Redesigning a minibinder against a lipocalin-like protein

The target was a lipocalin-like domain-containing protein from Pseudomonadota.

Target sequence: MSAAANCHLIGRWRIVAADLWDRDYLDLVEPATITIGANGHGEIGFGAMQASLDLGYSPSMVFFRWAGCDEMDEVSGDGHAELLDDGVIEITFAYDSGDEAILKAKPETSSTAC

Starting binder sequence: QSKEESNRRGKIIFRKILKLLKEGKLTIEEFFRLFDEVIQTVPDKKKVENANYIFLKIYKRAKEQQ

The two are predicted to dock like this:
């Protein structure tokens, strides 16, 4: 089986905190989430940021390059996410421009509004 | 007016939309007016595509929260 099959981070996660943005900004456009797919691809969205992820896997971490937009500007970078003992993931999200953010996310509950 | 200056002006208008939204002061009429101004101001096709993507998400969420 692939390394993705053993990764405990596969799924959709609700971003609930960040060091650079308050909760009101994180959810400004739509509920902030990071999705870690089993196919090497994922997505992240918070505030006016939306990006695709190109993933590498381990059982308790993922590593990624990301590319997308922040407001209207094309941006890119790298990062990683680590599953913590309490079931929260901690995300390090680094822009190629130099800024770095730390975000926290919890498993998304079902029945998200559509 | 340079392409870069027009893109910068459009970004200022886009940020005004986000500010009003965060403050709870954005009416649907002002949203469409300001968004149209972004589209008319920004010459960079990719930036327009990015703005439109965000616009649609804002609009969709507003409909769902009625």
């Amino acid at each position: 089986m692939s390394a993705a099959a053993n990764c405990h981070l596969i799924g959709r996660w609700r971003i609930v905190a960040a060091d650079l943005w308050d909760r009101d900004y994180l959810d400004l456009v739509e509920p902030a989430t990071i999705t870690i797919g089993a196919n090497g691809h994922g997505e992240i969205g918070f505030g006016a940021m939306q990006a695709s992820l190109d993933l590498g896997y381990s059982p308790s971490m993922v590593f990624f390059r990301w590319a997308g937009c922040d407001e209207m500007d094309e941006v890119s970078g790298d990062g990683h996410a680590e599953l913590l003992d309490d079931g929260v993931i901690e995300i390090t999200f680094a822009y190629d421009s130099g800024d770095e953010a730390i975000l926290k996310a919890k498993p998304e509950t079902s029945s998200t509004a559509c | 007016q340079s392409k870069e200056e027009s893109n910068r002006r459009g970004k200022i208008i886009f940020r005004k939309i986000l500010k009003l939204l965060k403050e709870g002061k954005l009416t649907i009429e002002e949203f469409f007016r300001l968004f149209d101004e972004v589209i008319q101001t920004v010459p960079d096709k990719k930036k327009v595509e990015n703005a439109n993507y965000i616009f649609l998400k804002i609009y969709k969420r507003a409909k769902e929260q009625q």

All structures and binding outcomes described here are computational estimates, and none has been measured.

The first design carried Ile54Trp and was predicted to bind far more weakly than the starting binder, which remained the baseline. In the binder's third helix, Ile54 had rested against Val29 and Ala48 of the target. With tryptophan, the binder could not be placed reliably, so there were no new contacts to explain the loss.

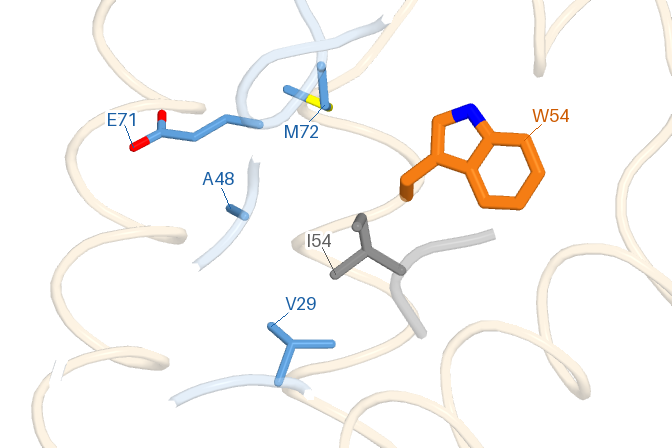
Ile54Trp overlaid on the baseline pose near target Val29, Ala48, Glu71 and Met72, with the old side chain gray, the new one orange and target residues blue. Throughout, dashed lines are the polar contacts of just the one model drawn; a bond that most other predictions lack is treated as absent in the text.

With Val42Thr/Val48Leu, the binder was predicted to bind more tightly, and this became the baseline. Loop residue 42 touched the target's Met72 both as valine and as the similarly sized but more polar threonine. Residue 48, in the third helix, had no lasting target contact in either form. These contacts did not reveal which substitution helped.

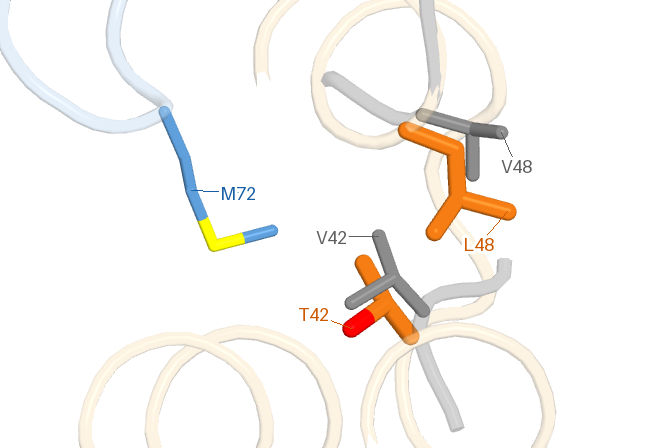
Val42Thr/Val48Leu, shown with target Met72.

Tyr53Phe left predicted binding about the same and was not kept. Both rings lay against the target's Gln50 from the third helix, suggesting that the tyrosine hydroxyl added little here.

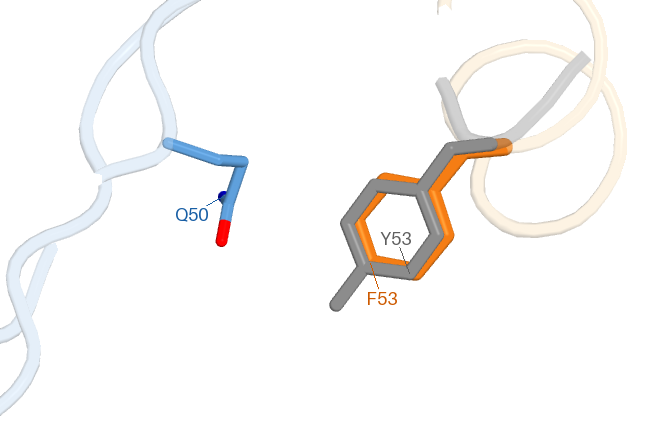
Tyr53Phe beside target Gln50.

The design combining Arg33Glu/Thr42Val/Tyr53Pro was predicted to bind much more weakly. Residue 33, in the second helix, still had no stable target contact, but the binder shifted: residue 42 left target Met72, and residue 53 moved from target Gln50 to Met72. The first helix gained contacts with target Asp22 and Tyr25, while its Lys11 lost target Met72 and Asp73 and its Phe14 lost target Glu71. Proline interrupts helical hydrogen bonding and may have caused the shift, although it was not tested alone.

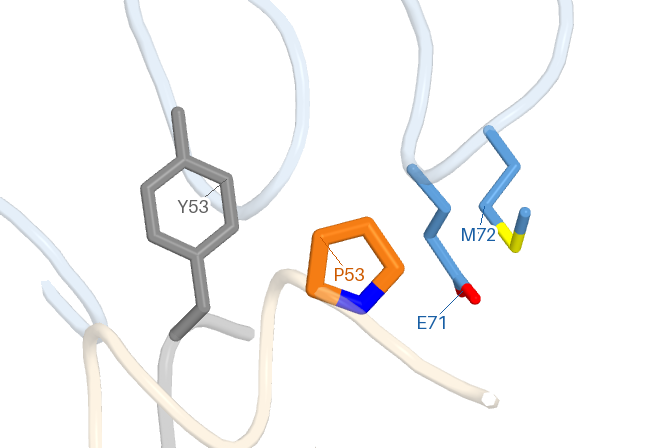
Tyr53Pro with target Glu71 and Met72, the old binder overlaid on the new pose.

Thr42Phe/Lys47Arg weakened predicted binding greatly. In the baseline, Thr42 and the third helix's Lys47 both touched target Met72, and Lys47 formed a salt bridge with target Asp73. The variant had no dependable pose. Since arginine preserves the positive charge, added bulk or altered shape around that methionine was a plausible cause.

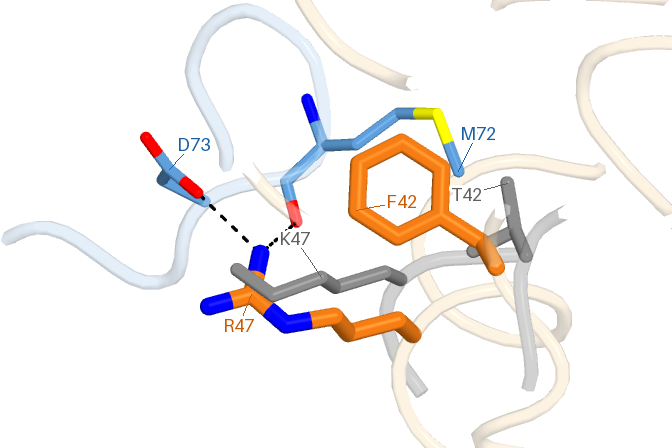
Thr42Phe/Lys47Arg near target Met72 and Asp73.

The Lys11Ile design was predicted to bind about as tightly as the baseline, which stayed in place. In the first helix, isoleucine kept the lysine's contact with target Met72 but gave up its salt bridge to target Asp73. That bridge appeared dispensable, at least when a nonpolar side chain took its place.

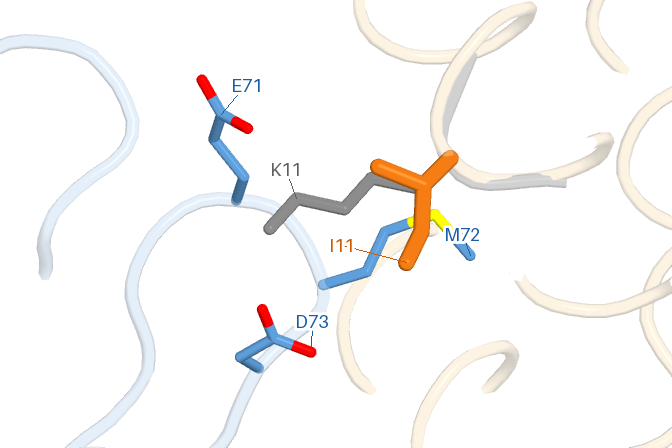
Lys11Ile with target Glu71, Met72 and Asp73.

After Ile58Tyr, the binder was predicted to bind far more weakly. Ile58, in the third helix, had made a nonpolar contact with target Val29. A longer, hydroxyl-bearing ring may have fitted poorly there, but the modelled complex was too uncertain to show this.

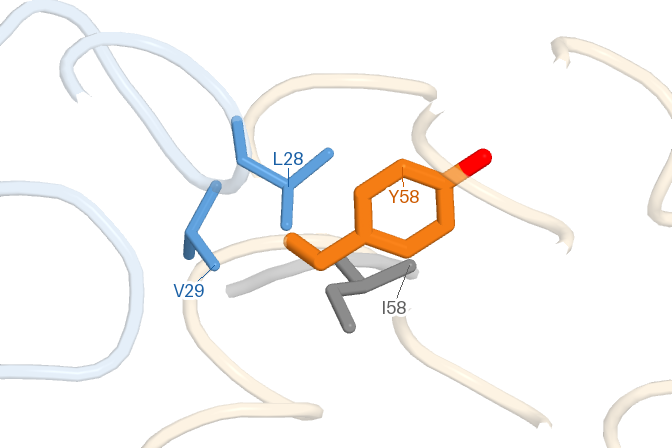
Ile58Tyr beside target Leu28 and Val29.

Phe14Gln/Lys47Ile/Ala51Val produced a large drop in predicted binding. All three original residues had touched target Met72, with Phe14 also reaching target Glu71 from the first helix and Lys47 pairing with target Asp73. No reliable arrangement emerged. Losing the aromatic ring, removing the charge or enlarging the alanine could each have contributed.

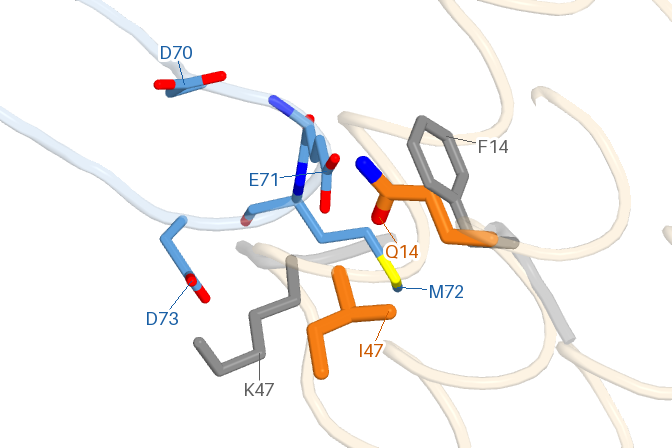
Phe14Gln/Lys47Ile overlaid on the baseline pose, with target Asp70, Glu71, Met72 and Asp73.

A design with Gln40Asn/Ile54Phe/Lys57Leu was predicted to bind much more weakly. Gln40, in the second helix, had no persistent target contact. Ile54 had touched target Val29 and Ala48, while Lys57, a helical turn away, lay against Val29 and formed a salt bridge with target Glu30. Leucine cannot make that bridge, but without a trustworthy pose or separate tests, the cause stayed open.

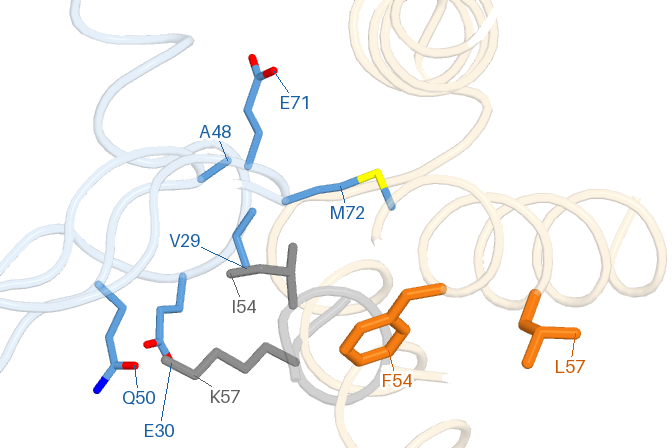
Ile54Phe/Lys57Leu overlaid on the baseline pose, with target Val29, Glu30, Ala48, Gln50, Glu71 and Met72.

Lys22Tyr gave a design that was predicted to bind more tightly, and it became the baseline. The lysine, in the first helix, had formed a salt bridge with the target's Asp22 and touched its Asp24 and Leu28. Tyrosine replaced the bridge with a hydrogen bond and lay against all of those residues as well as target Tyr25. Its broad ring probably covered this patch better while its hydroxyl still offered a polar partner.

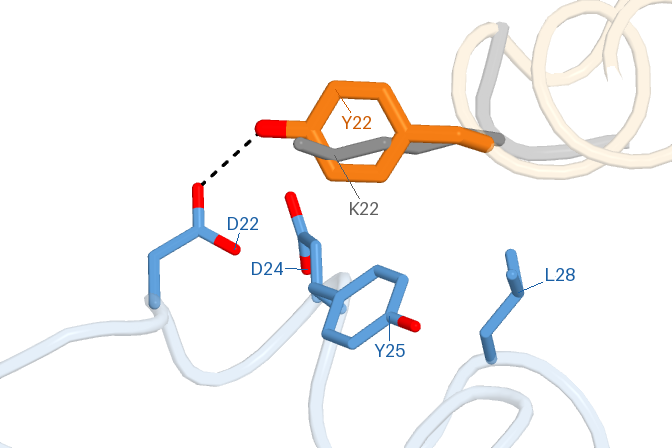
Binder Lys22Tyr among target Asp22, Asp24, Tyr25 and Leu28.

Ile54Trp, made on this new baseline, was predicted to bind far more weakly. The isoleucine's contacts with target Val29 and Ala48 again gave way to an uncertain placement. The substitutions adopted so far were evidently not enough to accommodate tryptophan.

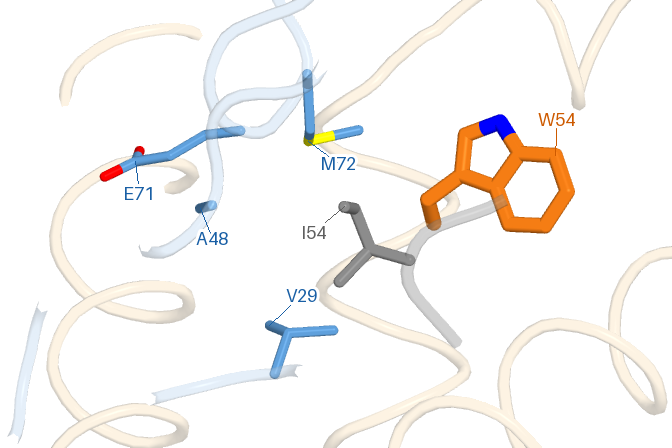
Ile54Trp overlaid on the baseline pose, with target Val29, Ala48, Glu71 and Met72.

With Arg61Ala, the binder was predicted to bind more weakly. From the third helix, arginine had hydrogen-bonded to the target backbone at Asp27 and Val29 and leaned on target Glu30. Alanine only grazed Val29, and the binder's Ile54 lost its contact with that valine. The arginine's reach and hydrogen bonds likely helped hold this end of the helix against the target loop.

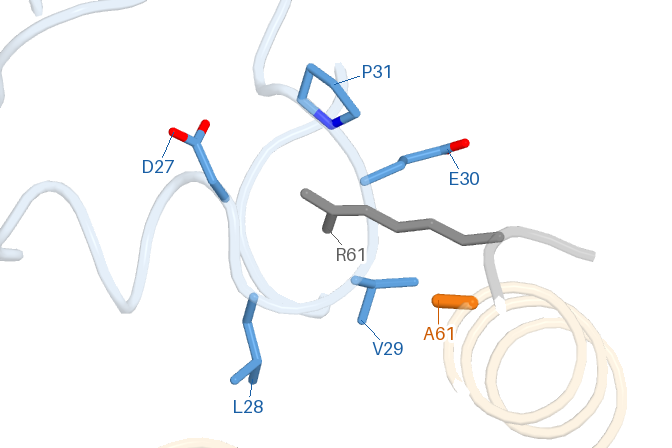
Arg61Ala alongside target Asp27, Leu28, Val29, Glu30 and Pro31.

The pair Ile54Trp/Glu64Ala made predicted binding much weaker. Glu64, late in the third helix, had no regular partner on the target, whereas Ile54 had met target Val29 and Ala48. As with tryptophan alone, no dependable pose was found, so removing the glutamate offered no apparent rescue.

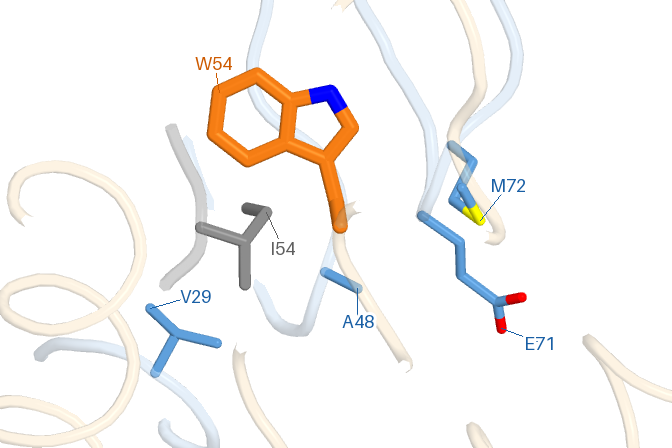
Ile54Trp superimposed on the baseline pose near target Val29, Ala48, Glu71 and Met72.

Thr42Val, a return to the starting residue, was predicted to bind more weakly. Either side chain touched target Met72, although the binder's Arg61 lost its contact with target Glu30. Because Leu48 remained in the binder, this design isolated a benefit from threonine. Its hydroxyl may have suited the binder's loop, but the local contacts did not show how.

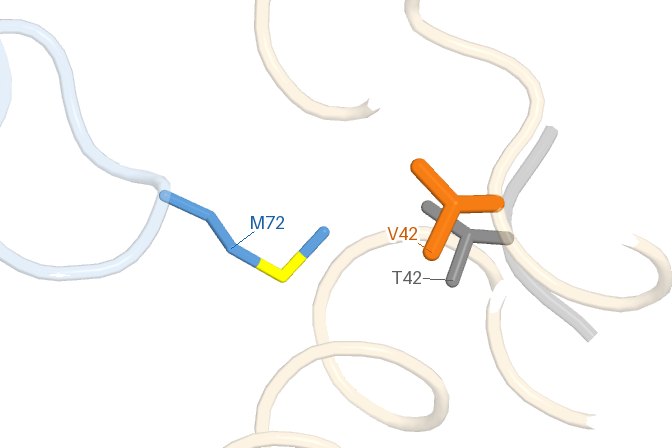
Thr42Val next to target Met72.

The Lys47Arg/Ala51Met design was predicted to bind far more weakly. Both original residues had bordered target Met72, with the lysine also bridging to target Asp73, and the variant could not be positioned with confidence. Crowding was a reasonable guess, though neither substitution was tested alone.

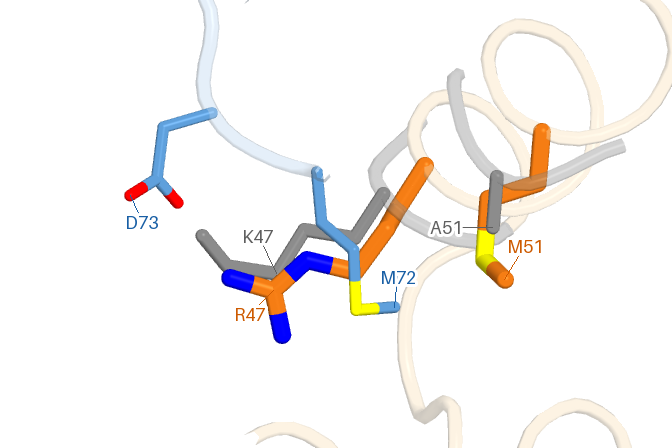
Lys47Arg/Ala51Met overlaid on the baseline pose, with target Met72 and Asp73.

Ile54Leu tightened predicted binding and was carried forward. Whereas isoleucine had sat against target Val29 and Ala48, leucine only brushed these residues and target Glu71. The binder's Ile58 and Arg61 also lost their packing against target Val29 and Glu30, respectively. The contacts therefore did not explain the gain, though leucine's greater preference for helices may have played a part.

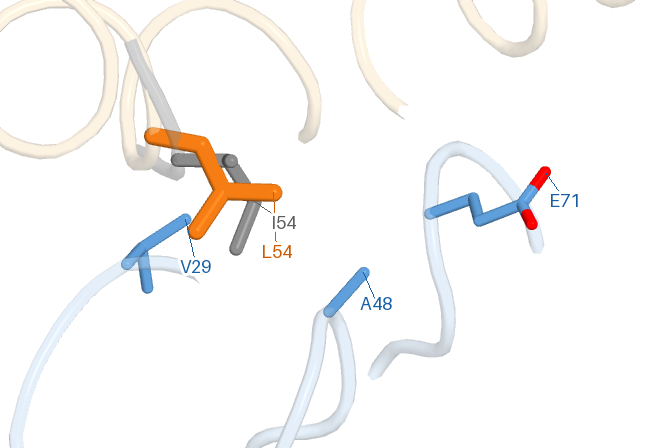
Ile54Leu with target Val29, Ala48 and Glu71.

With Lys11Ala/Leu18Thr/Leu54Trp, the binder was predicted to bind much more weakly. Lys11 had paired with target Asp73, Leu18 had rested on target Leu28 and Glu71 from the first helix, and Leu54 had made only light contacts. No credible pose remained. Since the Lys11 bridge had seemed dispensable earlier, the smaller, polar residue at 18 or the tryptophan in this setting were likelier causes.

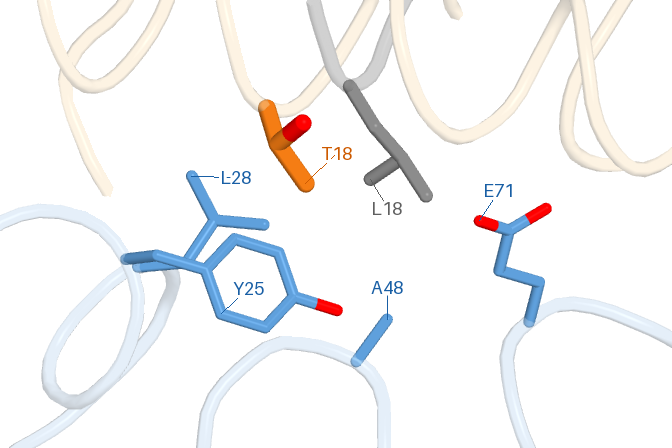
Leu18Thr overlaid on the baseline pose, with target Tyr25, Leu28, Ala48 and Glu71.

The design combining Lys16Leu/Tyr53Phe/Leu54Trp was predicted to bind more tightly and became the baseline. Residue 16, in the first helix, had no lasting target contact before or after. Phe53 stayed against target Gln50 but lacked the tyrosine's hydrogen bond to it. Trp54 now spread across target Val29, Ala48, Met49, Gln50 and Cys69 and hydrogen-bonded to the backbone of target Glu71, a role suited to its large ring and NH group. The binder's Leu18 also gained packing against target Ala48, and its Arg61 against target Val29.

This design differed from the second Ile54Trp design only by Lys16Leu/Tyr53Phe, so one or both apparently allowed tryptophan to settle, for reasons the contacts did not show. A substitution's predicted effect can thus depend strongly on the surrounding sequence.

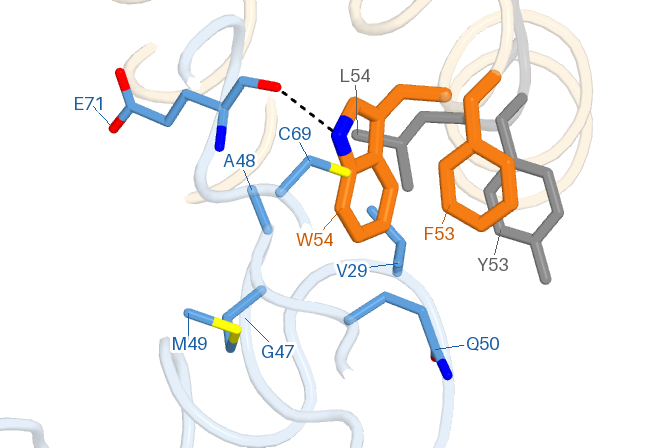
Tyr53Phe/Leu54Trp with target Val29, Gly47, Ala48, Met49, Gln50, Cys69 and Glu71.

That design was the best overall. It had a confidently modelled interface and was predicted to bind far more tightly than the starting binder, from which it differed by Lys16Leu/Lys22Tyr/Val42Thr/Val48Leu/Tyr53Phe/Ile54Trp.

Final binder sequence: QSKEESNRRGKIIFRLILKLLYEGKLTIEEFFRLFDEVIQTTPDKKKLENANFWFLKIYKRAKEQQ

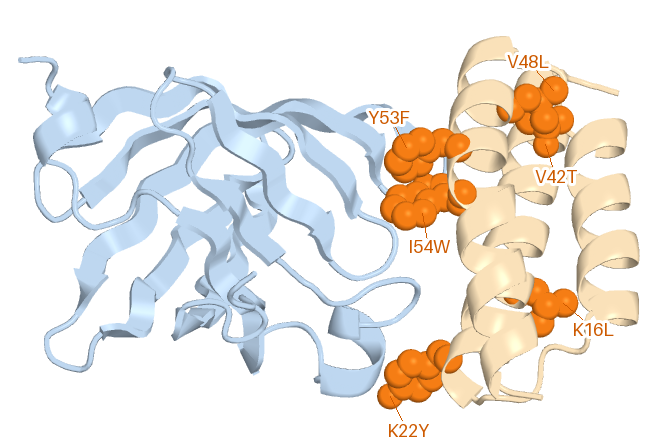
The final complex, with the target pale blue, the binder pale orange and side chains that differ from the start as orange spheres.

Overall, the predictions favored a binder that closely surrounded the target's Met72, using aromatic Phe14, small Ala51, Val38, Thr42, Lys47 and Asn50, with either lysine or isoleucine at 11. They favored leucines at binder positions 18 and 21 against target Leu28, and tyrosine at 22 to combine packing with a hydrogen bond. At binder position 54, leucine was preferred to isoleucine, and tryptophan did best only alongside Leu16 and Phe53.

Around this core, the binder's Arg15, Lys46, Lys47 and Lys57 met the target's acidic Glu71, Glu74, Asp73 and Glu30, respectively, although those bridges were not tested individually. Binder position 61 benefited from arginine's hydrogen bonding reach to the target backbone. The predictions disfavored alanine there, valine at 42 and tyrosine at 58. On the less direct evidence of combined substitutions, they also argued against proline at 53, polar replacements at 14 or 18, and extra bulk at 42, 47 or 51.